Target, a WYL domain-containing protein from Clavibacter michiganensis: MSEGFDFKEVIDAREVIVFEYDGLPRRAEPATYGINSKGNIVLRACLVDGQSKTRTLPCWELYSVSKMVNTGATGQHFTDFTVAGYKRNDSQIATIWAEH

Starting minibinder, 82 residues: NISNMSASEREELRERLTAEAKRLAEKILRVLKEKGDIPPDLRKEAEKTAEGIMIALAKGNVKISALRHAIEHLRETLAKIQ

Backbone model:
Amino acid sequence: MSEGFDFKEVIDAREVIVFEYDGLPRRAEPATYGINSKGNIVLRACLVDGQSKTRTLPCWELYSVSKMVNTGATGQHFTDFTVAGYKRNDSQIATIWAEH
Amino acid sequence: NISNMSASEREELRERLTAEAKRLAEKILRVLKEKGDIPPDLRKEAEKTAEGIMIALAKGNVKISALRHAIEHLRETLAKIQ
């Protein structure tokens, strides 16, 4: 189990991340991290490069952390999310550990 | 630093943190059963937090950093209701 990565740190730093999800490469701006009402640890992020199975990029996505593979910080930072519509108190994340 | 720990040491730490998170979540649920004077919004928040974390722990494979965040949150919640 990889234990060096902490989603709160990249959210606080506004640092772009990369990972694989459902076999597809993802480059995303991380926004909100916590637990949903079903007990899944999740990340809301703005997907800015790579692929989505269902959406045209850039787009907002909600990822299950357990399905994220090879997650890493890129060293690149962002100021504003590429897609509008970021909201605090994300209603799909019942318990929030980090947000902007 | 976690990156300096052996795989065996990391797994042992993960197990200890998992047990502590379970203990805290269970204590919150017990306090909620035993005390009748907890404000309704706080009761709902505390129940949601403890139950959500228990479900996450039951699924397994929770990273150490997430366990630390969970424990911190559970401790804060317990302090509000005791």
């Amino acid at each position: 189990m990889s234990e060096g990565f902490d989603f709160k740190e990249v959210i606080d730093a506004r640092e772009v991340i990369v990972f694989e999800y459902d076999g597809l490469p993802r480059r995303a701006e991380p926004a909100t991290y916590g637990i949903n009402s079903k007990g899944n640890i999740v990340l809301r992020a703005c997907l800015v490069d790579g692929q989505s199975k269902t959406r045209t990029l850039p787009c907002w996505e909600l990822y299950s952390v357990s399905k994220m593979v090879n997650t890493g910080a890129t060293g690149q930072h962002f100021t504003d999310f590429t897609v509008a519509g970021y909201k605090r108190n994300d209603s799909q994340i019942a318990t929030i550990w980090a947000e902007h | 630093n976690i990156s300096n720990m052996s795989a065996s040491e990391r797994e042992e730490l993960r197990e200890r943190l998992t047990a502590e998170a379970k203990r805290l979540a269970e204590k919150i649920l017990r306090v909620l059963k035993e005390k009748g004077d907890i404000p309704p919004d706080l009761r709902k928040e505390a129940e949601k937090t403890a139950e959500g974390i228990m479900i996450a722990l039951a699924k397994g494979n929770v990273k150490i950093s997430a366990l630390r965040h969970a424990i911190e949150h559970l401790r804060e919640t317990l302090a509000k209701i005791q």

The site combines aromatic and aliphatic target residues (Phe7, Tyr33, Ile35, Ile41, Trp97) with a polar turn from Asn36 to Asn40 and an acidic N-terminal stretch. The binder starts with helix 2 against the turn and helix 3 across target Trp97 and the N-terminal stretch. All structures and effects on binding described here are computed predictions, not measurements.

## Ala66His

Ala66His is predicted to stabilize the complex greatly. Alanine at this helix 3 position touches only target Trp97, whereas histidine also reaches target Phe7, Tyr33 and Ile41 and hydrogen-bonds to Tyr33. A flat ring with a polar edge appears well suited to a hydrophobic pocket that offers a tyrosine hydroxyl.

Elsewhere, binder Lys63 and Ile64 gain hydrogen bonds to the target's N-terminal backbone, while binder Arg10, Ser65 and His73 lose some packing. This mutant becomes the parent sequence, the design on which further mutations are made.

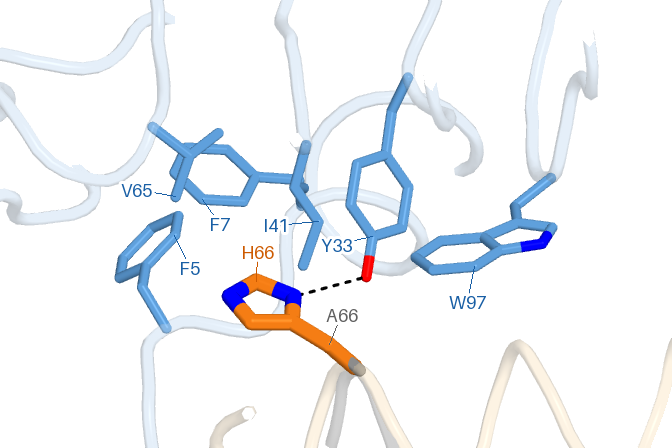
Ala66His, with the old side chain in gray, the new one in orange, and target residues including Phe7, Tyr33, Ile41 and Trp97 in blue. Each close-up shows one of several predicted models, with close polar atoms joined by dashes; only those that persist from model to model count as bonds in the text.

## Ile2Val and Ile55Lys

The mutant carrying Ile2Val and Ile55Lys outperforms the parent sequence in silico. Binder residue 2, in a loop, touches target Glu3 both before and after. On helix 2, Ile55 rests against target Gly39, while Lys55 lies along target Lys38 and hydrogen-bonds to the backbone of Ser37. Binder Ala56 loses its packing against target Gly39.

Lysine may suit the turn's exposed backbone better than isoleucine does, although its effect cannot be separated from that of Val2. Both mutations are carried forward.

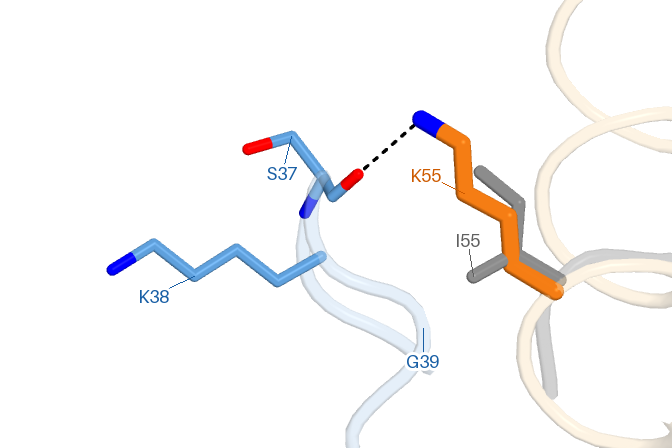
Ile55Lys beside target Ser37, Lys38 and Gly39.

## Glu11Tyr and His66Tyr

Together, Glu11Tyr and His66Tyr are predicted to be severely damaging, and neither is kept. Binder Glu11, on helix 1, has no stable contact to lose, but His66 occupies the pocket at target Tyr33. The mutant cannot be placed reliably on the target. Tyrosine may be too long for the pocket, though either mutation could be responsible.

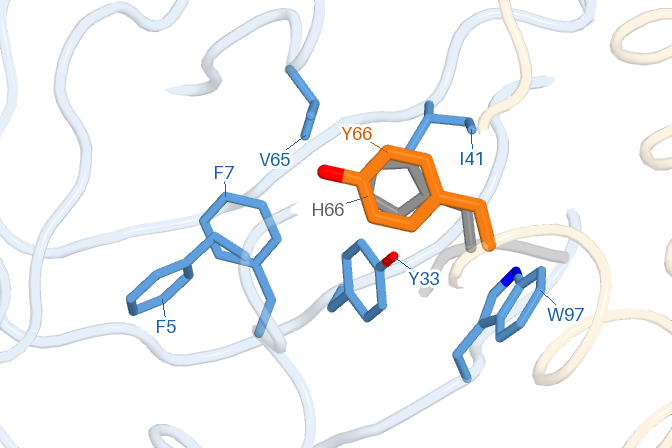
His66Tyr among target Phe7, Tyr33, Ile41 and Trp97.

## Ser65Met

Ser65Met is predicted to be tolerated, with little net change. The serine, early in helix 3, hydrogen-bonds to the backbone of target Glu3 and Phe5. Methionine keeps only the main-chain bond to target Glu3 and lies against Glu3, Gly4 and Asp6, while binder Ile53 and Ala56 gain contact with target Ile35. The added packing plausibly offsets the lost polar bonds. The parent sequence keeps Ser65.

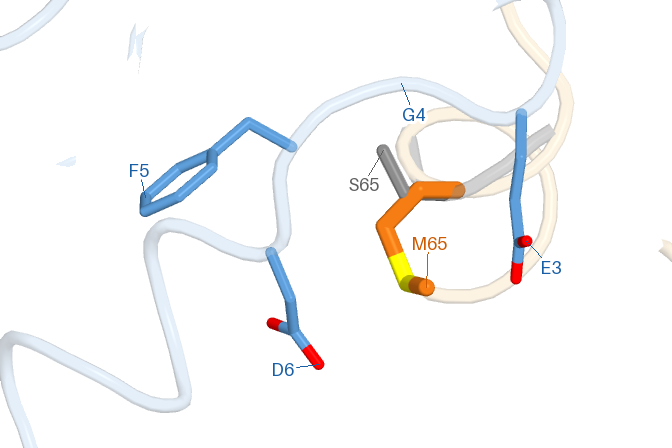
Ser65Met alongside target Glu3, Gly4, Phe5 and Asp6.

## Ala56Glu

Ala56Glu is predicted to destabilize the complex sharply and is dropped. The alanine, on helix 2, only grazes target Ile35 and Gly39, and with glutamate no dependable binding mode emerges. A likely reason is that a carboxylate here would shed water without finding a charged partner.

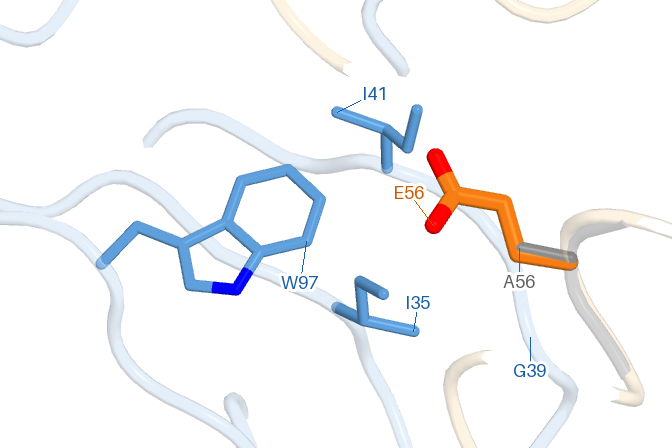
Ala56Glu overlaid on the parent's pose, near target Ile35, Gly39, Ile41 and Trp97.

## Ala56Asp

Ala56Asp underperforms by a wide margin in silico, so alanine stays. The shorter acid also leaves the binder's placement uncertain. This suggests that glutamate's length is not the whole problem, and that the nonpolar surface around target Ile35 disfavors negative charge.

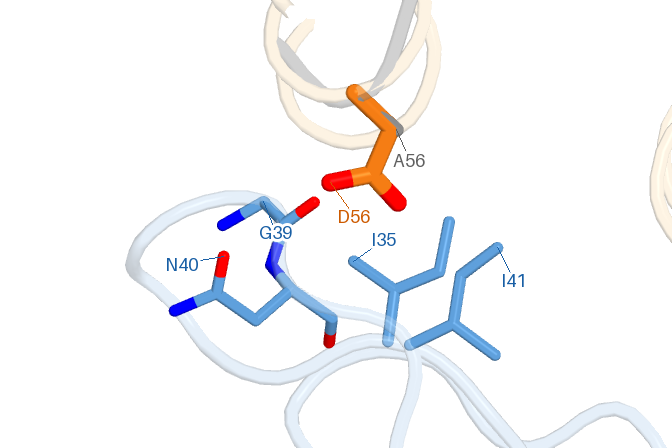
Ala56Asp overlaid on the parent's pose, near target Ile35, Gly39, Asn40 and Ile41.

## Lys59Gln and His66Met

Combining Lys59Gln with His66Met is predicted to be highly damaging. In the parent sequence, Lys59 on helix 2 rests on target Gly39 and hydrogen-bonds to target Asn40 and the Lys38 backbone. The mutant yields no trustworthy complex for comparison. Methionine lacks the ring and polar nitrogens that His66 presents to target Tyr33, which may matter, but glutamine could share the blame. Both are discarded.

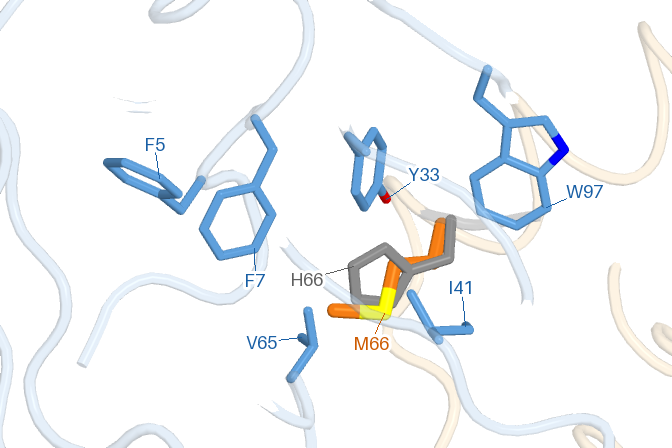
His66Met among target Phe7, Tyr33, Ile41 and Trp97.

## Lys59Leu

Lys59Leu performs about as well as the parent sequence in silico. Leucine gives up the hydrogen bonds to the turn but sits against target Gly39 and Asn40, and binder Ala56 settles back onto target Gly39. The lysine's charge and hydrogen bonds therefore seem replaceable by packing in this background. The mutation is not adopted.

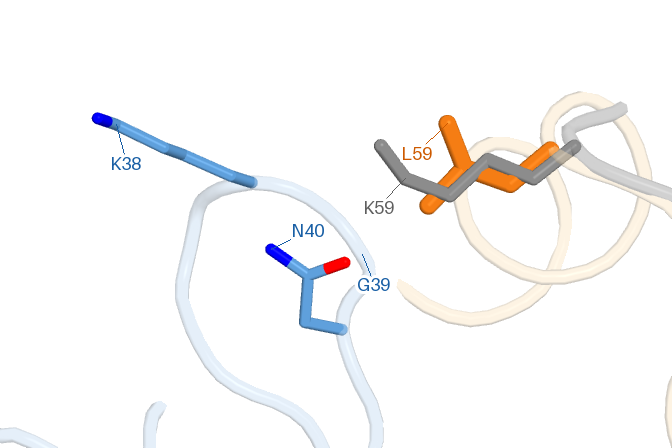
Lys59Leu next to target Lys38, Gly39 and Asn40.

## Ala56Gln and His66Arg

The pair Ala56Gln and His66Arg is predicted to destabilize the complex strongly and is set aside. No reliable bound structure results. Glutamine brings a polar amide toward target Ile35, and arginine puts a long, charged chain where histidine fits among target Phe7, Tyr33 and Ile41. Either could be a poor match for these largely nonpolar surroundings.

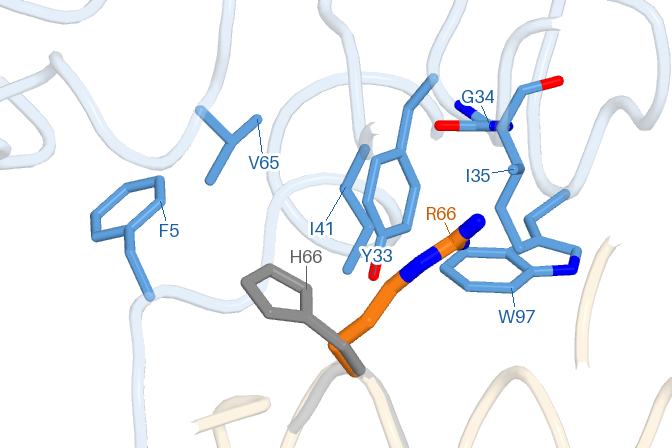
His66Arg overlaid on the parent's pose, with target Phe5, Tyr33, Ile35, Ile41 and Trp97.

## Ala56Val

Ala56Val is predicted to be advantageous. Where alanine hardly reaches target Ile35 and Gly39, valine packs against both and extends to target Ile41. Its extra methyl groups appear to fill a small hydrophobic gap. Valine is close to aspartate in size, so their opposite outcomes point to polarity as an important factor here. Val56 joins the parent sequence.

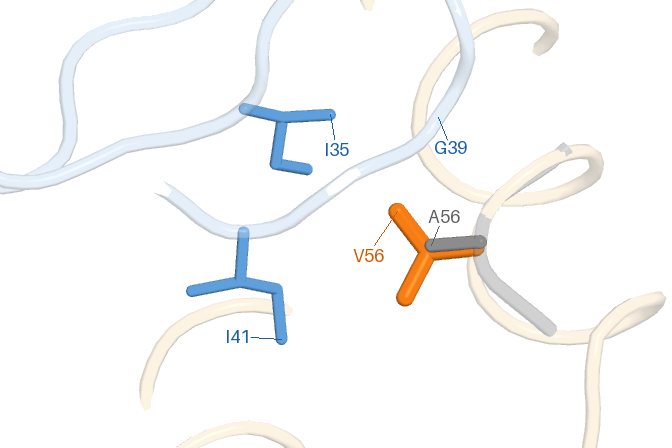
Ala56Val with target Ile35, Gly39 and Ile41.

## Lys48Ala and Ile53Tyr

With Lys48Ala and Ile53Tyr, both on helix 2, the binder underperforms heavily in silico. In the parent sequence, Lys48 hydrogen-bonds to the backbone of target Ala94, and Ile53 leans on target Trp97. Alanine cannot make that bond and tyrosine may crowd the tryptophan, but the mutant has no well-defined placement to confirm either idea. Neither mutation is kept.

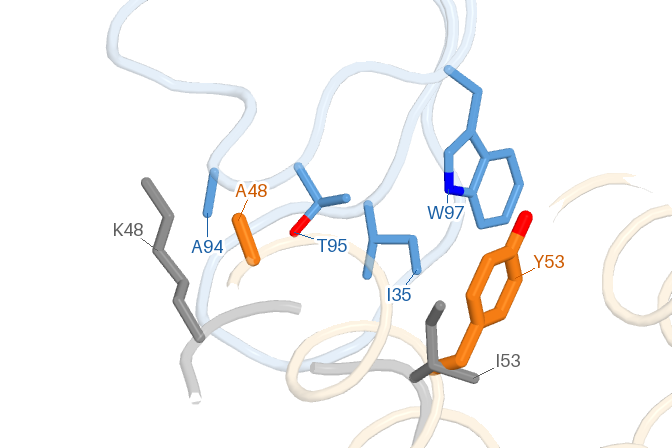
Ile53Tyr and Lys48Ala with target Ile35, Ala94, Thr95 and Trp97.

## His66Val

His66Val is predicted to be very damaging, and histidine is retained. This mutation alone is enough to leave the binder without a credible docked position. Valine cannot hydrogen-bond to target Tyr33 through its side chain and is probably too short to span target Phe7 and Ile41. Being hydrophobic does not seem sufficient for this pocket.

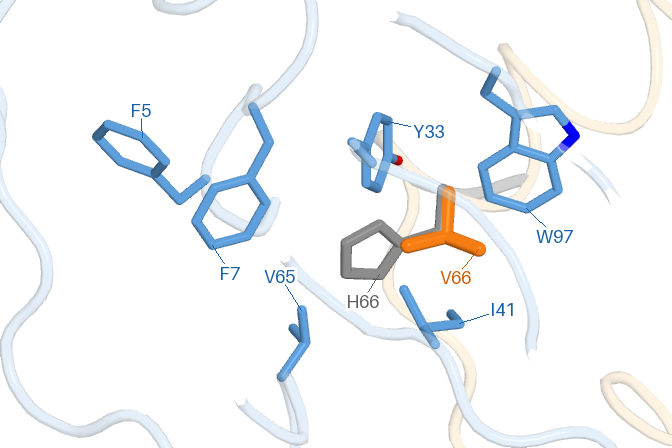
His66Val overlaid on the parent's pose, among target Phe7, Tyr33, Ile41 and Trp97.

## Arg10Met and Ala70Lys

Arg10Met with Ala70Lys is predicted to destabilize the complex severely. Binder Arg10, on helix 1, only brushes target Ser2, whereas Ala70 on helix 3 sits directly against target Trp97. The mutant's binding mode is unresolved. A lysine may not fit where a methyl group meets the indole ring, although Met10 is not ruled out as a cause. The parent sequence is unchanged.

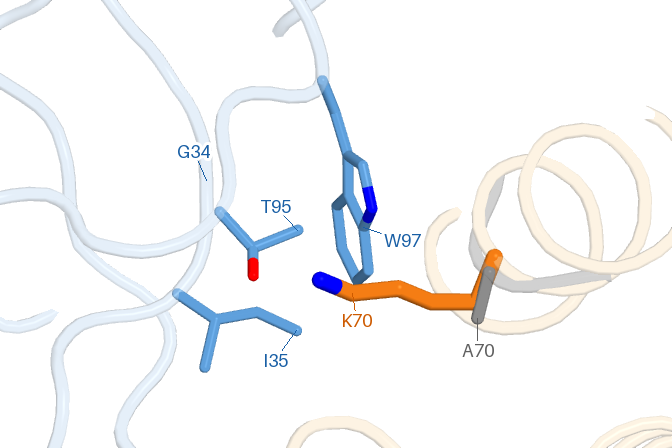
Ala70Lys overlaid on the parent's pose, near target Gly34, Ile35, Thr95 and Trp97.

## Ala7Ser

Ala7Ser is predicted to be tolerated but brings no clear benefit, and it is not carried forward. Neither residue at this helix 1 position makes lasting contact with the target, which is consistent with a neutral result.

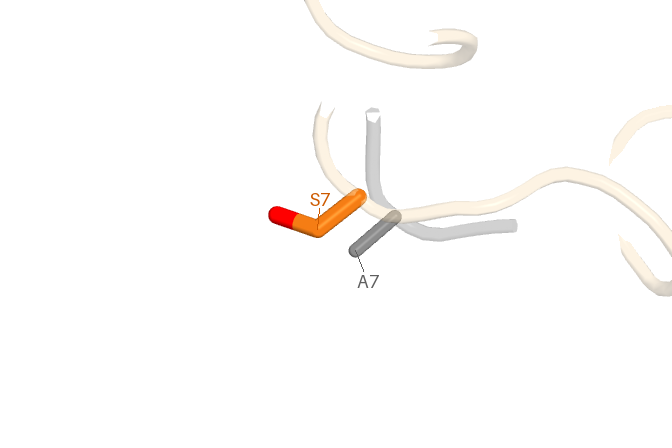
Ala7Ser, with no target residue near enough to be drawn.

## Arg14Gln and Lys59Leu

The Arg14Gln and Lys59Leu mutant underperforms in silico and is dropped. On helix 1, Gln14 makes a glancing contact with target Ser2 that arginine lacks. At binder position 59, lysine and leucine both simply rest on target Gly39 in this comparison. These contacts do not explain the decline. Since Lys59Leu alone is neutral in the earlier background, the cause could be Gln14 or the presence of Val56 near the leucine.

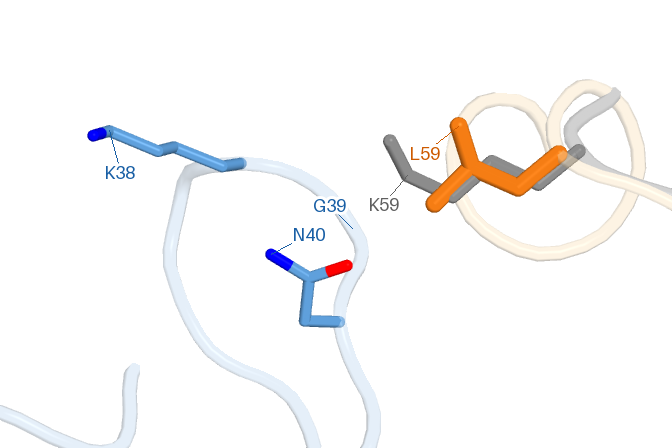
Lys59Leu beside target Lys38, Gly39 and Asn40.

## Ala70Met and His73Ile

Ala70Met plus His73Ile is predicted to be strongly damaging. Both original helix 3 residues lie against target Trp97, and His73 also hydrogen-bonds to it. No convincing complex is obtained for the mutant. Methionine may push the helix away from the indole, and isoleucine lacks a hydrogen-bonding side chain, but the two effects cannot be told apart. Ala70 and His73 stay.

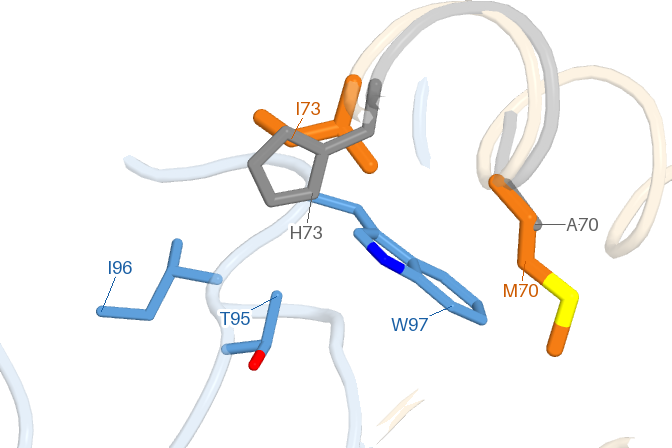
His73Ile and Ala70Met with target Thr95, Ile96 and Trp97.

## Arg10Tyr and Ser65Phe

Arg10Tyr and Ser65Phe are jointly predicted to destabilize the complex, and neither is adopted. Tyr10 meets target Ser2 more fully than arginine does. Phe65, like methionine before it, trades serine's side-chain hydrogen bonds for packing against target Glu3, Gly4 and Asp6.

This time, however, binder Ile53 loses contact with target Trp97, and binder Lys63 lets go of target Met1 and Ser2. The bulky rings may gain local contact at the expense of the fit elsewhere.

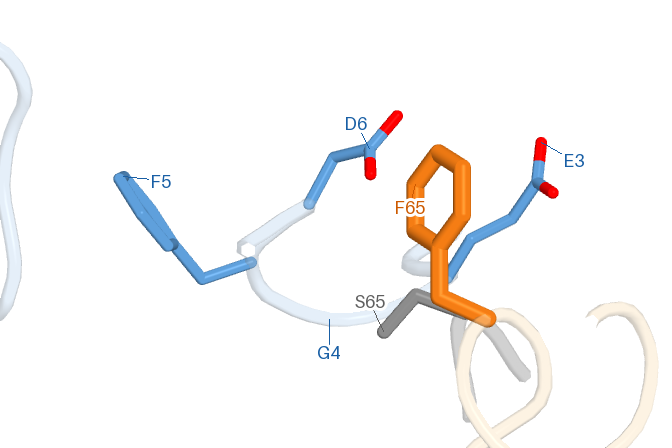
Ser65Phe alongside target Glu3, Gly4, Phe5 and Asp6.

## Gly52Leu and Asn61Pro

Introducing Gly52Leu and Asn61Pro is predicted to stabilize the complex. Gly52, on helix 2, scarcely meets target Ile35 and Gly39, while leucine reaches across to target Ser37. Binder residue 61, in the loop before helix 3, has no persistent target contact in either form. Binder Lys59 regains its hydrogen bond to target Asn40, and binder His69 packs against target Asp6. In exchange, binder Lys55 loses its bond to target Ser37, and binder Ile53 and Lys63 lose some packing.

Leucine favors a helix more than glycine does, and proline may stiffen the loop, so either could contribute. Both enter the parent sequence.

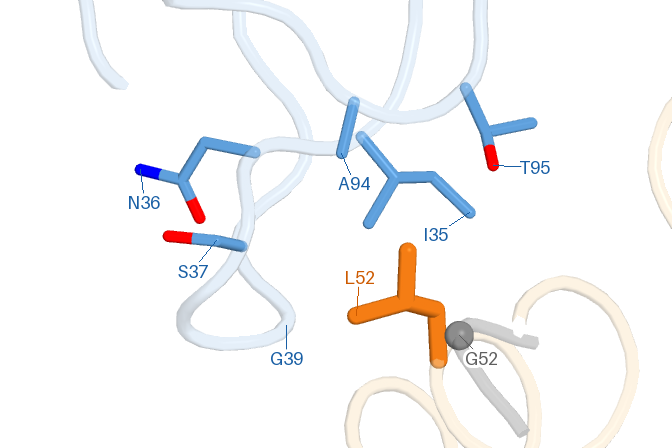
Gly52Leu near target Ile35, Ser37, Gly39 and Thr95.

## Leu52Glu

Leu52Glu is predicted to be highly damaging, so leucine remains. Glutamate leaves target Ser37 to lie against target Ile35 and hydrogen-bond to Thr95. Binder Lys55 recovers its bond to the target Ser37 backbone, while binder Lys59 loses its bond to target Asn40. The contacts alone do not account for so large a decline. Partly burying a charge beside target Ile35 may cost more than the new hydrogen bonds return.

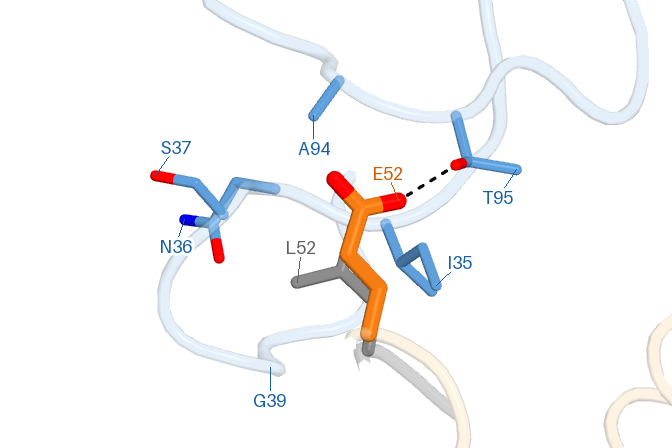
Leu52Glu near target Ile35, Ser37, Gly39 and Thr95.

## The final design and what the target favors

Best design overall: NVSNMSASEREELRERLTAEAKRLAEKILRVLKEKGDIPPDLRKEAEKTAELIMKVLAKGPVKISHLRHAIEHLRETLAKIQ

It carries Ile2Val, Gly52Leu, Ile55Lys, Ala56Val, Asn61Pro and Ala66His. It far outperforms the starting binder in silico, and its interface is modelled with confidence.

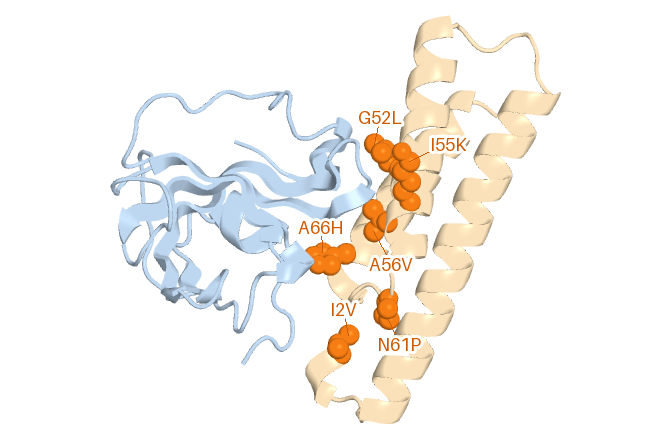
The final complex, with the target in pale blue, the binder in pale orange, and side chains that differ from the start as orange spheres.

The predictions favor a binder anchored by histidine at position 66, packed among target Phe7, Tyr33 and Ile41 and hydrogen-bonded to Tyr33. Along the rest of helix 3, the favored design keeps a small Ala70 against target Trp97, flanked by His69 and His73, which both touch that tryptophan and hydrogen-bond to target Asp6 and Trp97 respectively. His69 is never varied, and the evidence for positions 70 and 73 comes only from double mutants.

On helix 2, the predictions favor nonpolar side chains at positions 52 and 56: leucine against target Ser37, and a compact valine against target Ile35, Gly39 and Ile41. Binder Lys48 and Lys59 add hydrogen bonds at either end, to target Ala94 and to the turn, although leucine can stand in at 59 in one background.

The clearest things to avoid are acidic residues at binder positions 52 and 56 and the replacement of His66, since every mutant that loses this histidine fares far worse in silico. Larger side chains at 53 and 70 are also suspect, though neither is tested alone.